# Reading a minibinder's interface through its mutations

The target is the AIPP2-like SPOC-like domain-containing protein from Buddleja alternifolia.

Target sequence: MYTIVGCGIRLNPKITIKDDKEENDDLPKTHSPSDESHHDRHVYAEPLIRSIWGGRFNVYTGVTYTAVEGFSAFVSSKACKKVYEEAVQFPPVLRLDMLLKSCVWPKSFEESGPSDDSIAIYFFPTLMKYEGIYDTLVFDMITGDLALRAFLGKAELLIFTSLDLPLPISRFQGKIYLWGALRGKM

Starting minibinder: MSFYFSFFKYFLRFLEKFKERFKDSDFKELAKLFFKRFNDFLESGGNSEEALYRFFKAFVEYIREYLRRR

Predicted complex (target, then binder):
């Protein structure tokens, strides 16, 4: 089982050294009592200003499929380069399975849940006219405790609602939103 | 201020989506639980932003259980 990659996540013990986290210089970040001394008021993950993908979801519930238009994807400010490289290759239509969140919940999230470092990608409606259907999808995922999953070659994209995130980052502009993590070996 | 109003409107839209899936008596009980927990949290010194979020999460859990029972 591979660990979710959102930058700052410790490497999967079973994975080789070839992850691209070597660009972050967080090696000196030994945990010691001094780690909070950075006034790490510090920056939570946030969507980068420029969208790297625009497209639609084709969501399969196991019985029917529903097309949902009008998504823009934004890479997390804390995402590593590999996330960017995957996201620019997203197809114009993401084919997603809608399934119980428990079926795809990464093992690394079970101990302490996801954090802002877990976010690879944000998904928002491109235009105001798409907000209604976006919120409907979010509400359905919330009530059913659901997640979305796409297979992207050698990686999986998992999409959750931000209700699963810690309070400081659970809302964007007052609303629960969709965020993605990448799982798998390249 | 506008965050508080904005999230409240979002919560109302969420409620409207699922209101017709409740019996009227069940919806009234949910409303009572919501207001009781909200008031208890504020009286204990909680801030309104955290209170709204806590109630949203509690409401979601209640809906999940209610729908599971059908």
């Amino acid at each position: 089982m591979y660990t979710i990659v959102g930058c700052g996540i410790r490497l999967n013990p079973k994975i080789t050294i070839k992850d691209d986290k070597e660009e972050n210089d967080d090696l000196p970040k030994t945990h010691s009592p001094s780690d909070e001394s950075h006034h790490d008021r510090h920056v939570y993950a946030e969507p980068l200003i420029r969208s790297i993908w625009g497209g639609r979801f084709n969501v399969y519930t196991g019985v029917t499929y529903t097309a949902v238009e009008g998504f823009s994807a934004f890479v997390s400010s804390k995402a590593c380069k590999k996330v960017y490289e995957e996201a620019v290759q997203f197809p114009p239509v993401l084919r997603l399975d809608m399934l119980l969140k428990s079926c795809v919940w990464p093992k690394s999230f079970e101990e302490s849940g996801p954090s802002d470092d877990s976010i690879a990608i944000y998904f928002f409606p491109t235009l105001m006219k798409y907000e209604g259907i976006y919120d409907t999808l979010v509400f359905d995922m919330i009530t059913g405790d659901l997640a979305l999953r796409a297979f992207l070659g050698k990686a999986e994209l998992l999409i959750f609602t931000s209700l699963d995130l810690p309070l400081p980052i659970s809302r964007f502009q007052g609303k629960i939103y969709l965020w993605g993590a990448l799982r798998g070996k390249m | 201020m506008s965050f508080y109003f904005s999230f409240f409107k979002y919560f109302l839209r969420f409620l409207e989506k699922f209101k017709e899936r409740f019996k009227d008596s069940d919806f009234k009980e949910l409303a009572k639980l919501f207001f009781k927990r909200f008031n208890d949290f504020l009286e204990s010194g909680g801030n309104s932003e955290e209170a709204l979020y806590r109630f949203f999460k509690a409401f979601v859990e209640y809906i999940r259980e209610y729908l599971r029972r059908r």

Nothing here is measured in an assay; all structures and effects on binding are a model's predictions.

## Helices 1 and 3 and their surroundings

What happens with Y4F, which removes a hydroxyl from a helix 1 tyrosine that has no lasting contact with the target? The calculation strongly disfavors it against the starting design, which remains the reference, meaning the best design so far. The variant cannot be placed reliably on the target, and the contacts do not explain why.

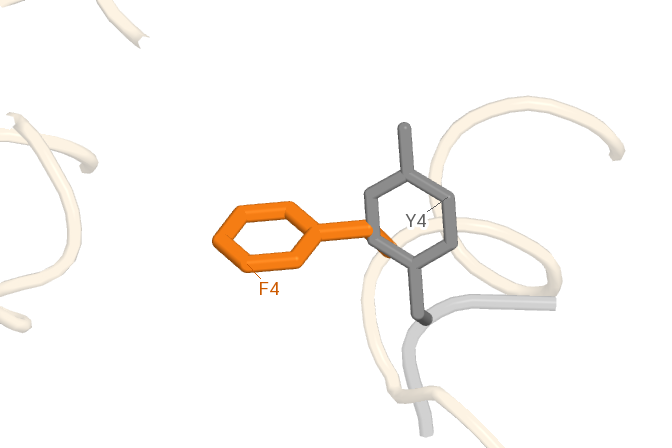
Y4F is overlaid on the earlier pose with no target residue near enough to draw; close-ups show old side chains in gray, new ones in orange and target residues in blue. Each close-up shows one of several predicted models, with close polar atoms joined by dashes; some don't hold up in repeat predictions, and the text doesn't count them.

How do K17R and F55L fare together? In helix 1, K17 lies against the target's T136 and F139 and forms a salt bridge with D140, while F55 in helix 3 has no steady target partner. The pair is predicted to strengthen binding and becomes the reference. R17 keeps the lysine's partners, and L55 stays out of the interface. Arginine's broad charged group may suit the target's D140, but neither mutation can be credited alone.

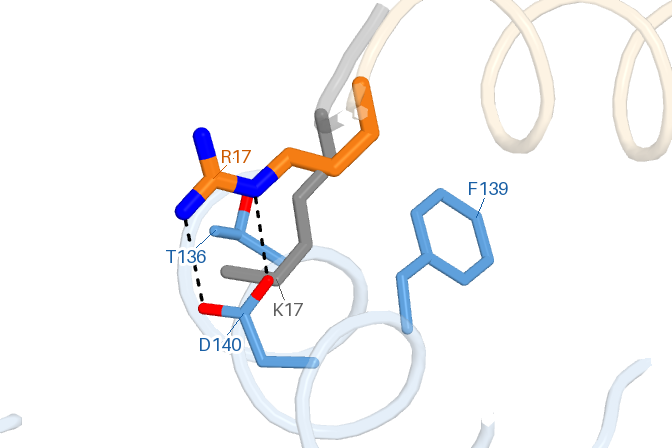
K17R is shown with target residues T136, F139 and D140, the old binder overlaid on the new pose.

## The face of helix 3

The binder's E50 rests against the target's L167, so what does the nonpolar side chain of E50M do? It comes out far behind in the prediction, with no dependable binding pose. The acid apparently contributes something that a hydrophobic neighbor for leucine cannot replace.

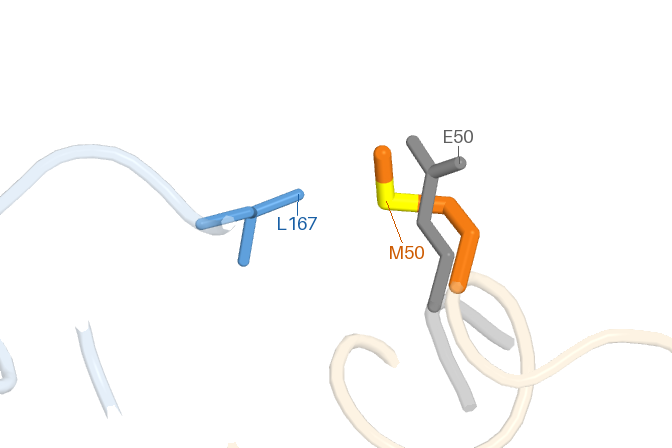
E50M is overlaid on the earlier pose beside the target's L167.

What about R64L? This arginine donates a hydrogen bond to the backbone of the target's I142, touches T143 and D145, and forms a salt bridge with D145. Leucine is predicted to weaken binding greatly, and the model finds no convincing arrangement. The likely reason is that leucine can supply neither the hydrogen bond nor the charge.

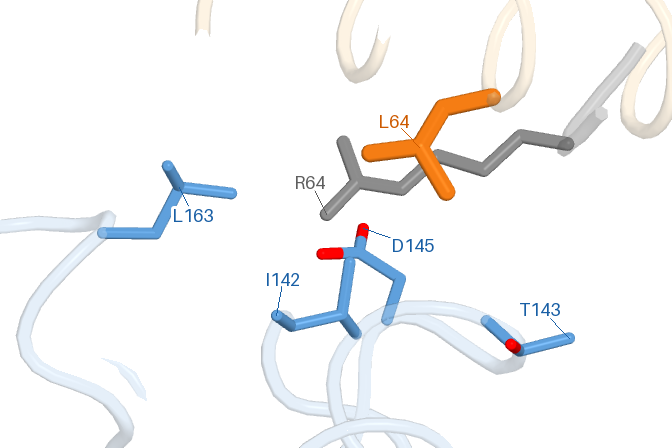
R64L appears with target residues I142, T143, D145 and L163.

Back beside the target's L167, what if E50D shortens the binder's side chain by one carbon? This variant is favored by the calculation and is carried forward. D50 still touches the target's L167 and adds a salt bridge to R171, although the binder's F7 loses contact with that arginine. Taken with E50M, this suggests that the site suits a negative charge and that aspartate positions it better.

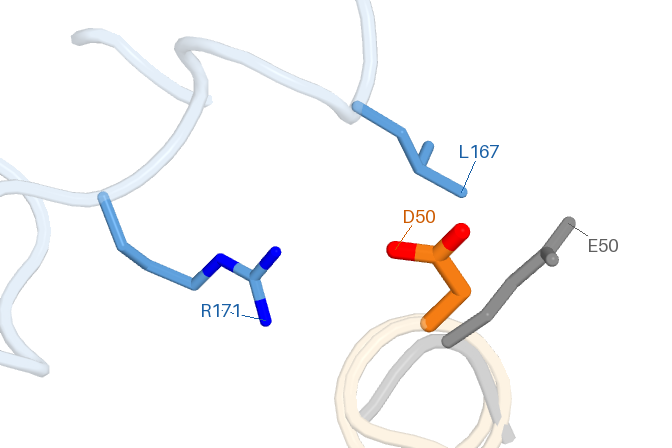
E50D appears with target residues L167 and R171.

Next door, the binder's E49 makes a backbone hydrogen bond with the target's R171; what follows from E49V? Predicted binding diminishes sharply. V49 still touches that arginine, but the hydrogen bond is gone, and new contacts elsewhere on helix 3 do not compensate. Removing an acid beside a positive group is probably costly, and valine is also a poor helix former.

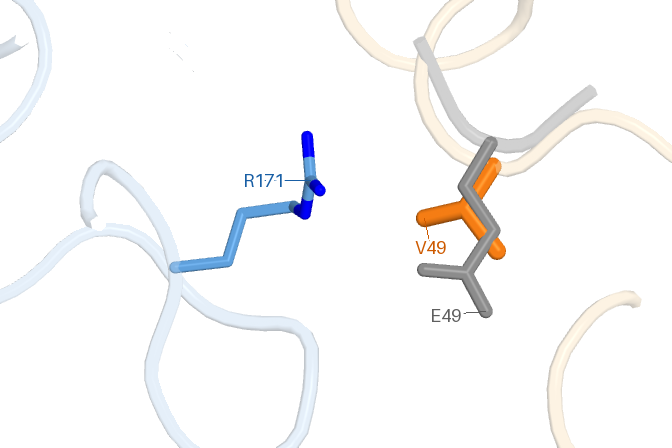
E49V is shown beside the target's R171.

How does V60K play out, where the binder's valine sits against the target's I142? It is heavily disfavored by the calculation, which yields no trustworthy pose. Lysine would bring a long, charged side chain toward the target's nonpolar I142, L163 and I176, probably with nothing to offset the cost of burying it.

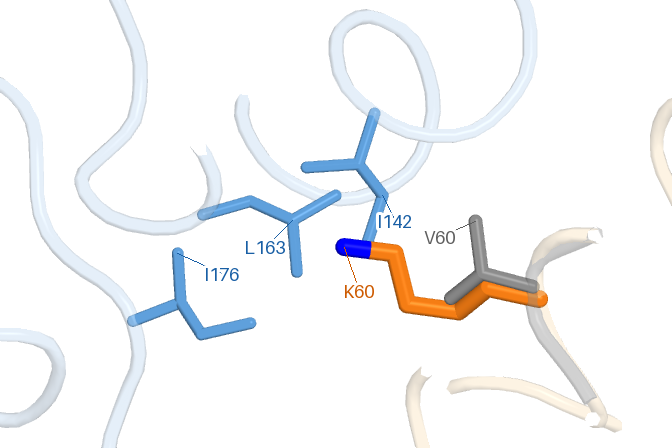
V60K is overlaid on the earlier pose with target residues I142, L163 and I176.

## Around the target's F139 and I142

What does Y10K do? In helix 1, Y10 lies against the target's F139 and K175 and forms a hydrogen bond with the backbone of I176. The variant falls far behind in the prediction, and its position on the target becomes uncertain. Lysine lacks both the ring and the hydroxyl, and its charge may be repelled by the target's K175.

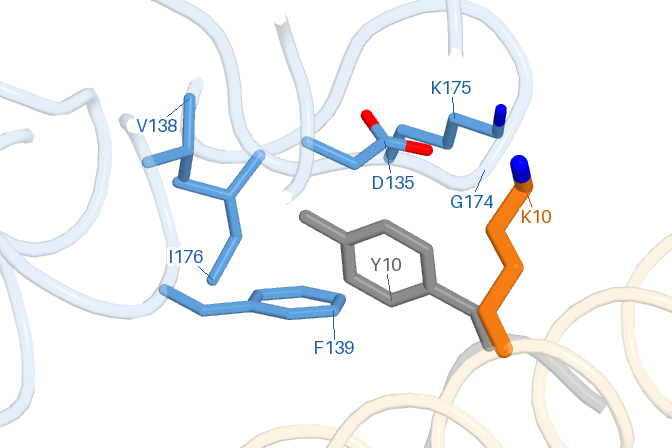
Y10K is overlaid on the earlier pose with target residues D135, V138, F139, G174, K175 and I176.

And R13M combined with F56L? The binder's R13 touches the target's F139 and forms a salt bridge with D135, though it sits near the similarly charged K175. The binder's F56 meets the target's I142 and I176. Together the mutations are predicted to weaken binding severely, leaving no reliable pose. The lost charge, the lost aromatic ring or both could be responsible.

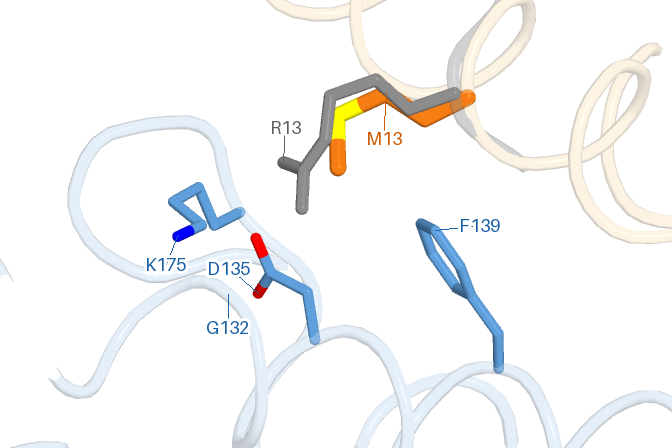
R13M appears with target residues G132, D135, F139 and K175.

What if R64S puts a small polar residue in place of the arginine that reaches the target's I142, T143 and D145? The calculation strongly disfavors it and cannot settle on a complex. Serine can form hydrogen bonds, but it is uncharged and probably too short. With leucine also far behind, arginine's reach and charge seem to be what matter.

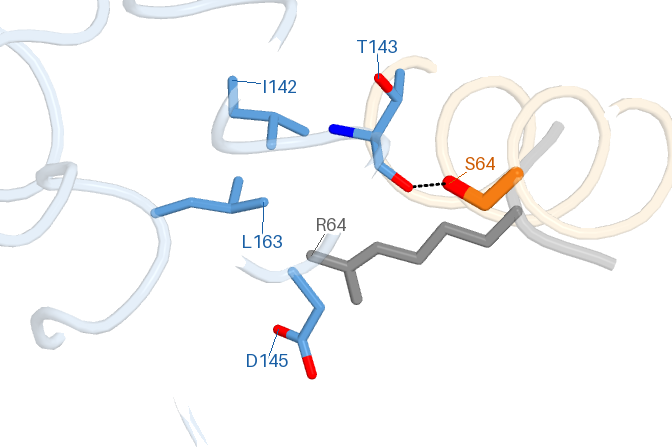
R64S appears with target residues I142, T143, D145 and L163.

## The binder's N-terminus and helix 1

In the binder's opening loop, F3 now touches the target's G174, so what comes of F3N? It is predicted to boost binding and joins the reference. N3 touches the target's Q173, the binder's F7 settles against the target's R171 and G174, and the binder's R21 gains a salt bridge to the target's D140. Meanwhile, the binder's F18 loses touch with the target's F139 and T143. A smaller, polar residue may let this end of the binder sit more comfortably.

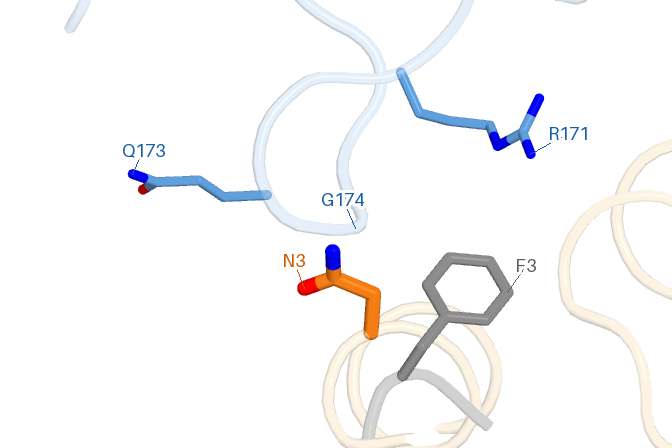
F3N is shown with target residues R171, Q173 and G174.

The binder's S6 only grazes the target's Q173 and G174; how does the much longer side chain of S6R fare? It comes out far behind in the prediction. R6 gains a hydrogen bond to the backbone of the target's Q173, but the target's I176 loses its hydrogen bond with the binder's Y10 and its contact with F56. The gain at the edge seems to come at the center's expense.

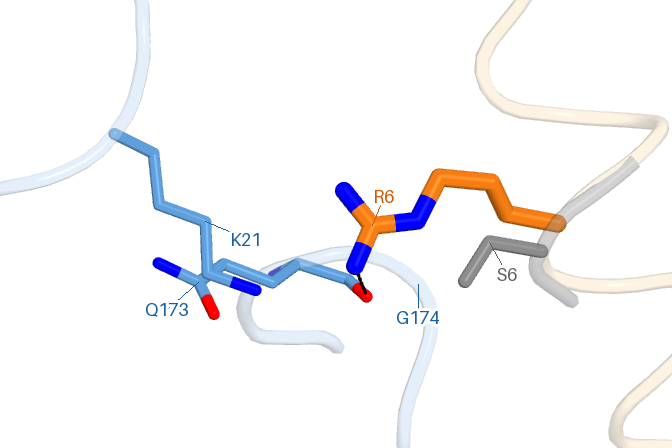
S6R appears with target residues K21, Q173 and G174.

What about F18V, now that this phenylalanine has no steady hold on the target? The calculation favors it, making this variant the reference. V18 touches the target's T143, while the binder's N3 contact and R21 salt bridge drop away, as does F7's contact with the target's G174. A compact side chain may fit beside the threonine more easily than a ring does.

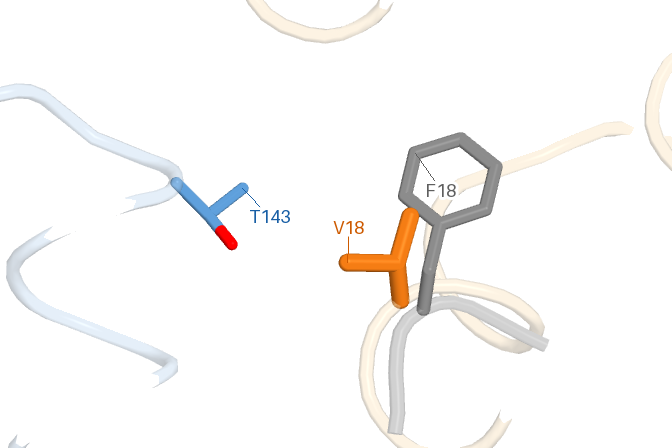
F18V is shown beside the target's T143.

What happens when R13P and F14S arrive together? R13 pairs with the target's D135 and touches F139, while F14 lies against the target's F139 and I142. Binding is predicted to diminish greatly, and no credible pose emerges. Proline removes a charge and may distort helix 1, while serine gives up hydrophobic surface, but their effects cannot be separated.

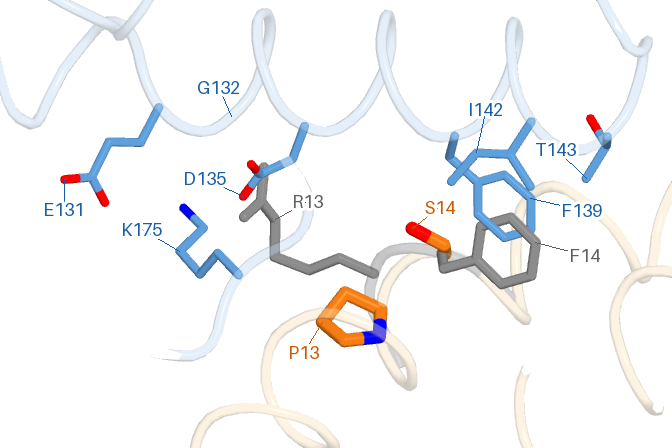
R13P and F14S appear with target residues E131, G132, D135, F139, I142, T143 and K175.

## The margins of the interface

How does E16A fare, at a helix 1 position with no regular target partner? Predicted binding is essentially unchanged, and the reference keeps E16. Alanine does not engage the target either, though the binder's N3 and F7 regain contacts with the target's Q173 and G174, respectively. This glutamate probably contributes little to the interface.

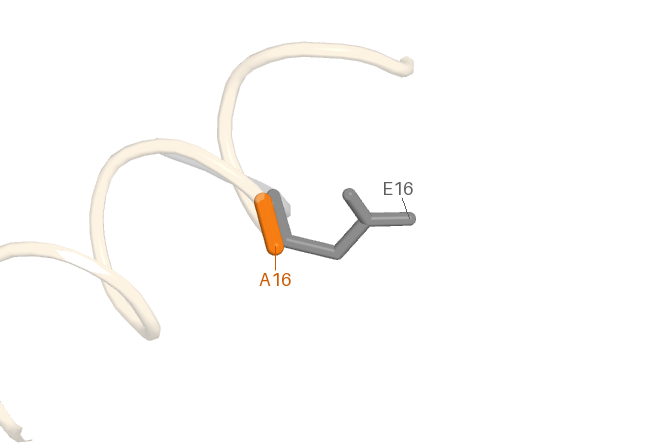
E16A is shown with no target residue near enough to draw.

What does S6R do in the current reference, where the serine has no consistent target contact? It is again strongly disfavored by the calculation, this time without a dependable pose. The same result in two backgrounds suggests that arginine's bulk or charge is a poor match for the target's loop around Q173 to K175.

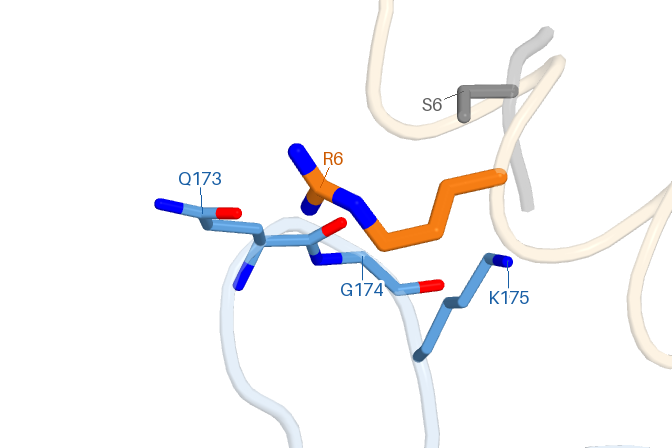
S6R is overlaid on the earlier pose with target residues Q173, G174 and K175.

Near the end of helix 3, L67 just brushes the target's T143; what does L67R bring? It is predicted to weaken binding. R67 forms hydrogen bonds with that threonine, including its backbone, but the binder's Y10 loses its contact with the target's F139 and its hydrogen bond to I176. Here too, a peripheral gain may disturb more valuable central contacts.

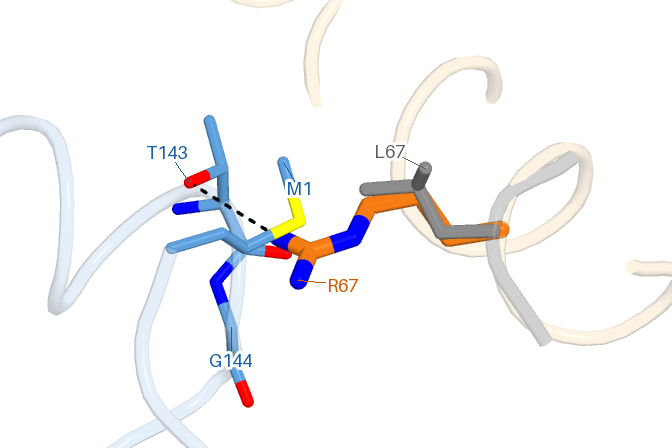
L67R appears with target residues M1, T143 and G144.

What follows from K19F, which replaces a helix 1 lysine that makes no sustained target contact? The variant comes out far behind in the prediction. F19 does not engage the target either, yet the pose shifts: the binder's R17 parts from the target's T136 and D140, and its Y53 from the target's I176. The effect looks indirect, perhaps arising from altered packing within the binder.

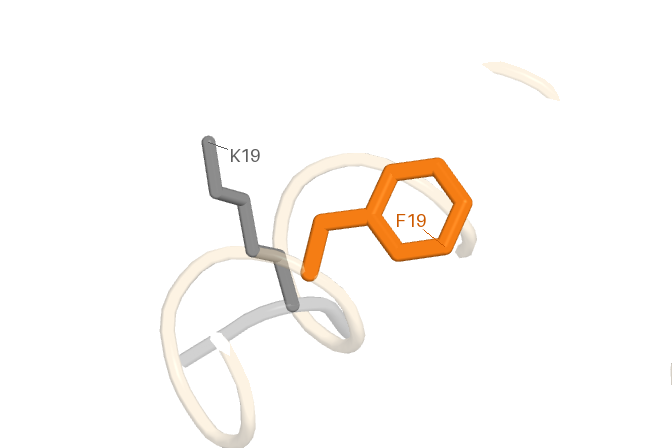
K19F is shown with the old binder overlaid on the new pose and no target residue near enough to draw.

## The whole interface

The best design overall carries F3N, K17R, F18V, E50D and F55L. It comes out far ahead of the start in the prediction, with a confidently modelled interface.

Final minibinder: MSNYFSFFKYFLRFLERVKERFKDSDFKELAKLFFKRFNDFLESGGNSEDALYRLFKAFVEYIREYLRRR

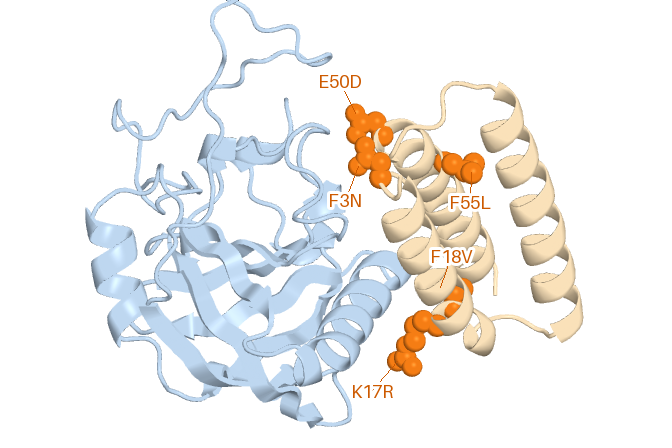
The final complex shows the target in pale blue and the binder in pale orange, with side chains that differ from the start as orange spheres.

So what does this target want from a binder? The predictions favor an aromatic and nonpolar center. The binder's Y10 and F14 cover the target's F139, with Y10 also bonding to the backbone of the target's I176, and the binder's F56 and V60 meet the target's I142. The binder's Y53, never mutated here, spans the target's L163, L167, S170, R171 and I176.

Around that center, the predictions favor matched charges. Binder arginines at 13, 17 and 64 pair with the target's D135, D140 and D145, respectively, while the binder's acidic E49 and D50 face the target's R171. The evidence for binder positions 13, 14, 17 and 56 is less direct, since they change only in double mutations. At the edges, asparagine at 3 and valine at 18 are preferred to phenylalanine.

The predictions argue against lysine at binder positions 10 and 60, against removing the charge at 49, 50 or 64, and against arginine at 6 or 67, where new hydrogen bonds can accompany losses at the center. They also favor keeping the binder's Y4 and K19 over phenylalanine, even though neither holds the target directly.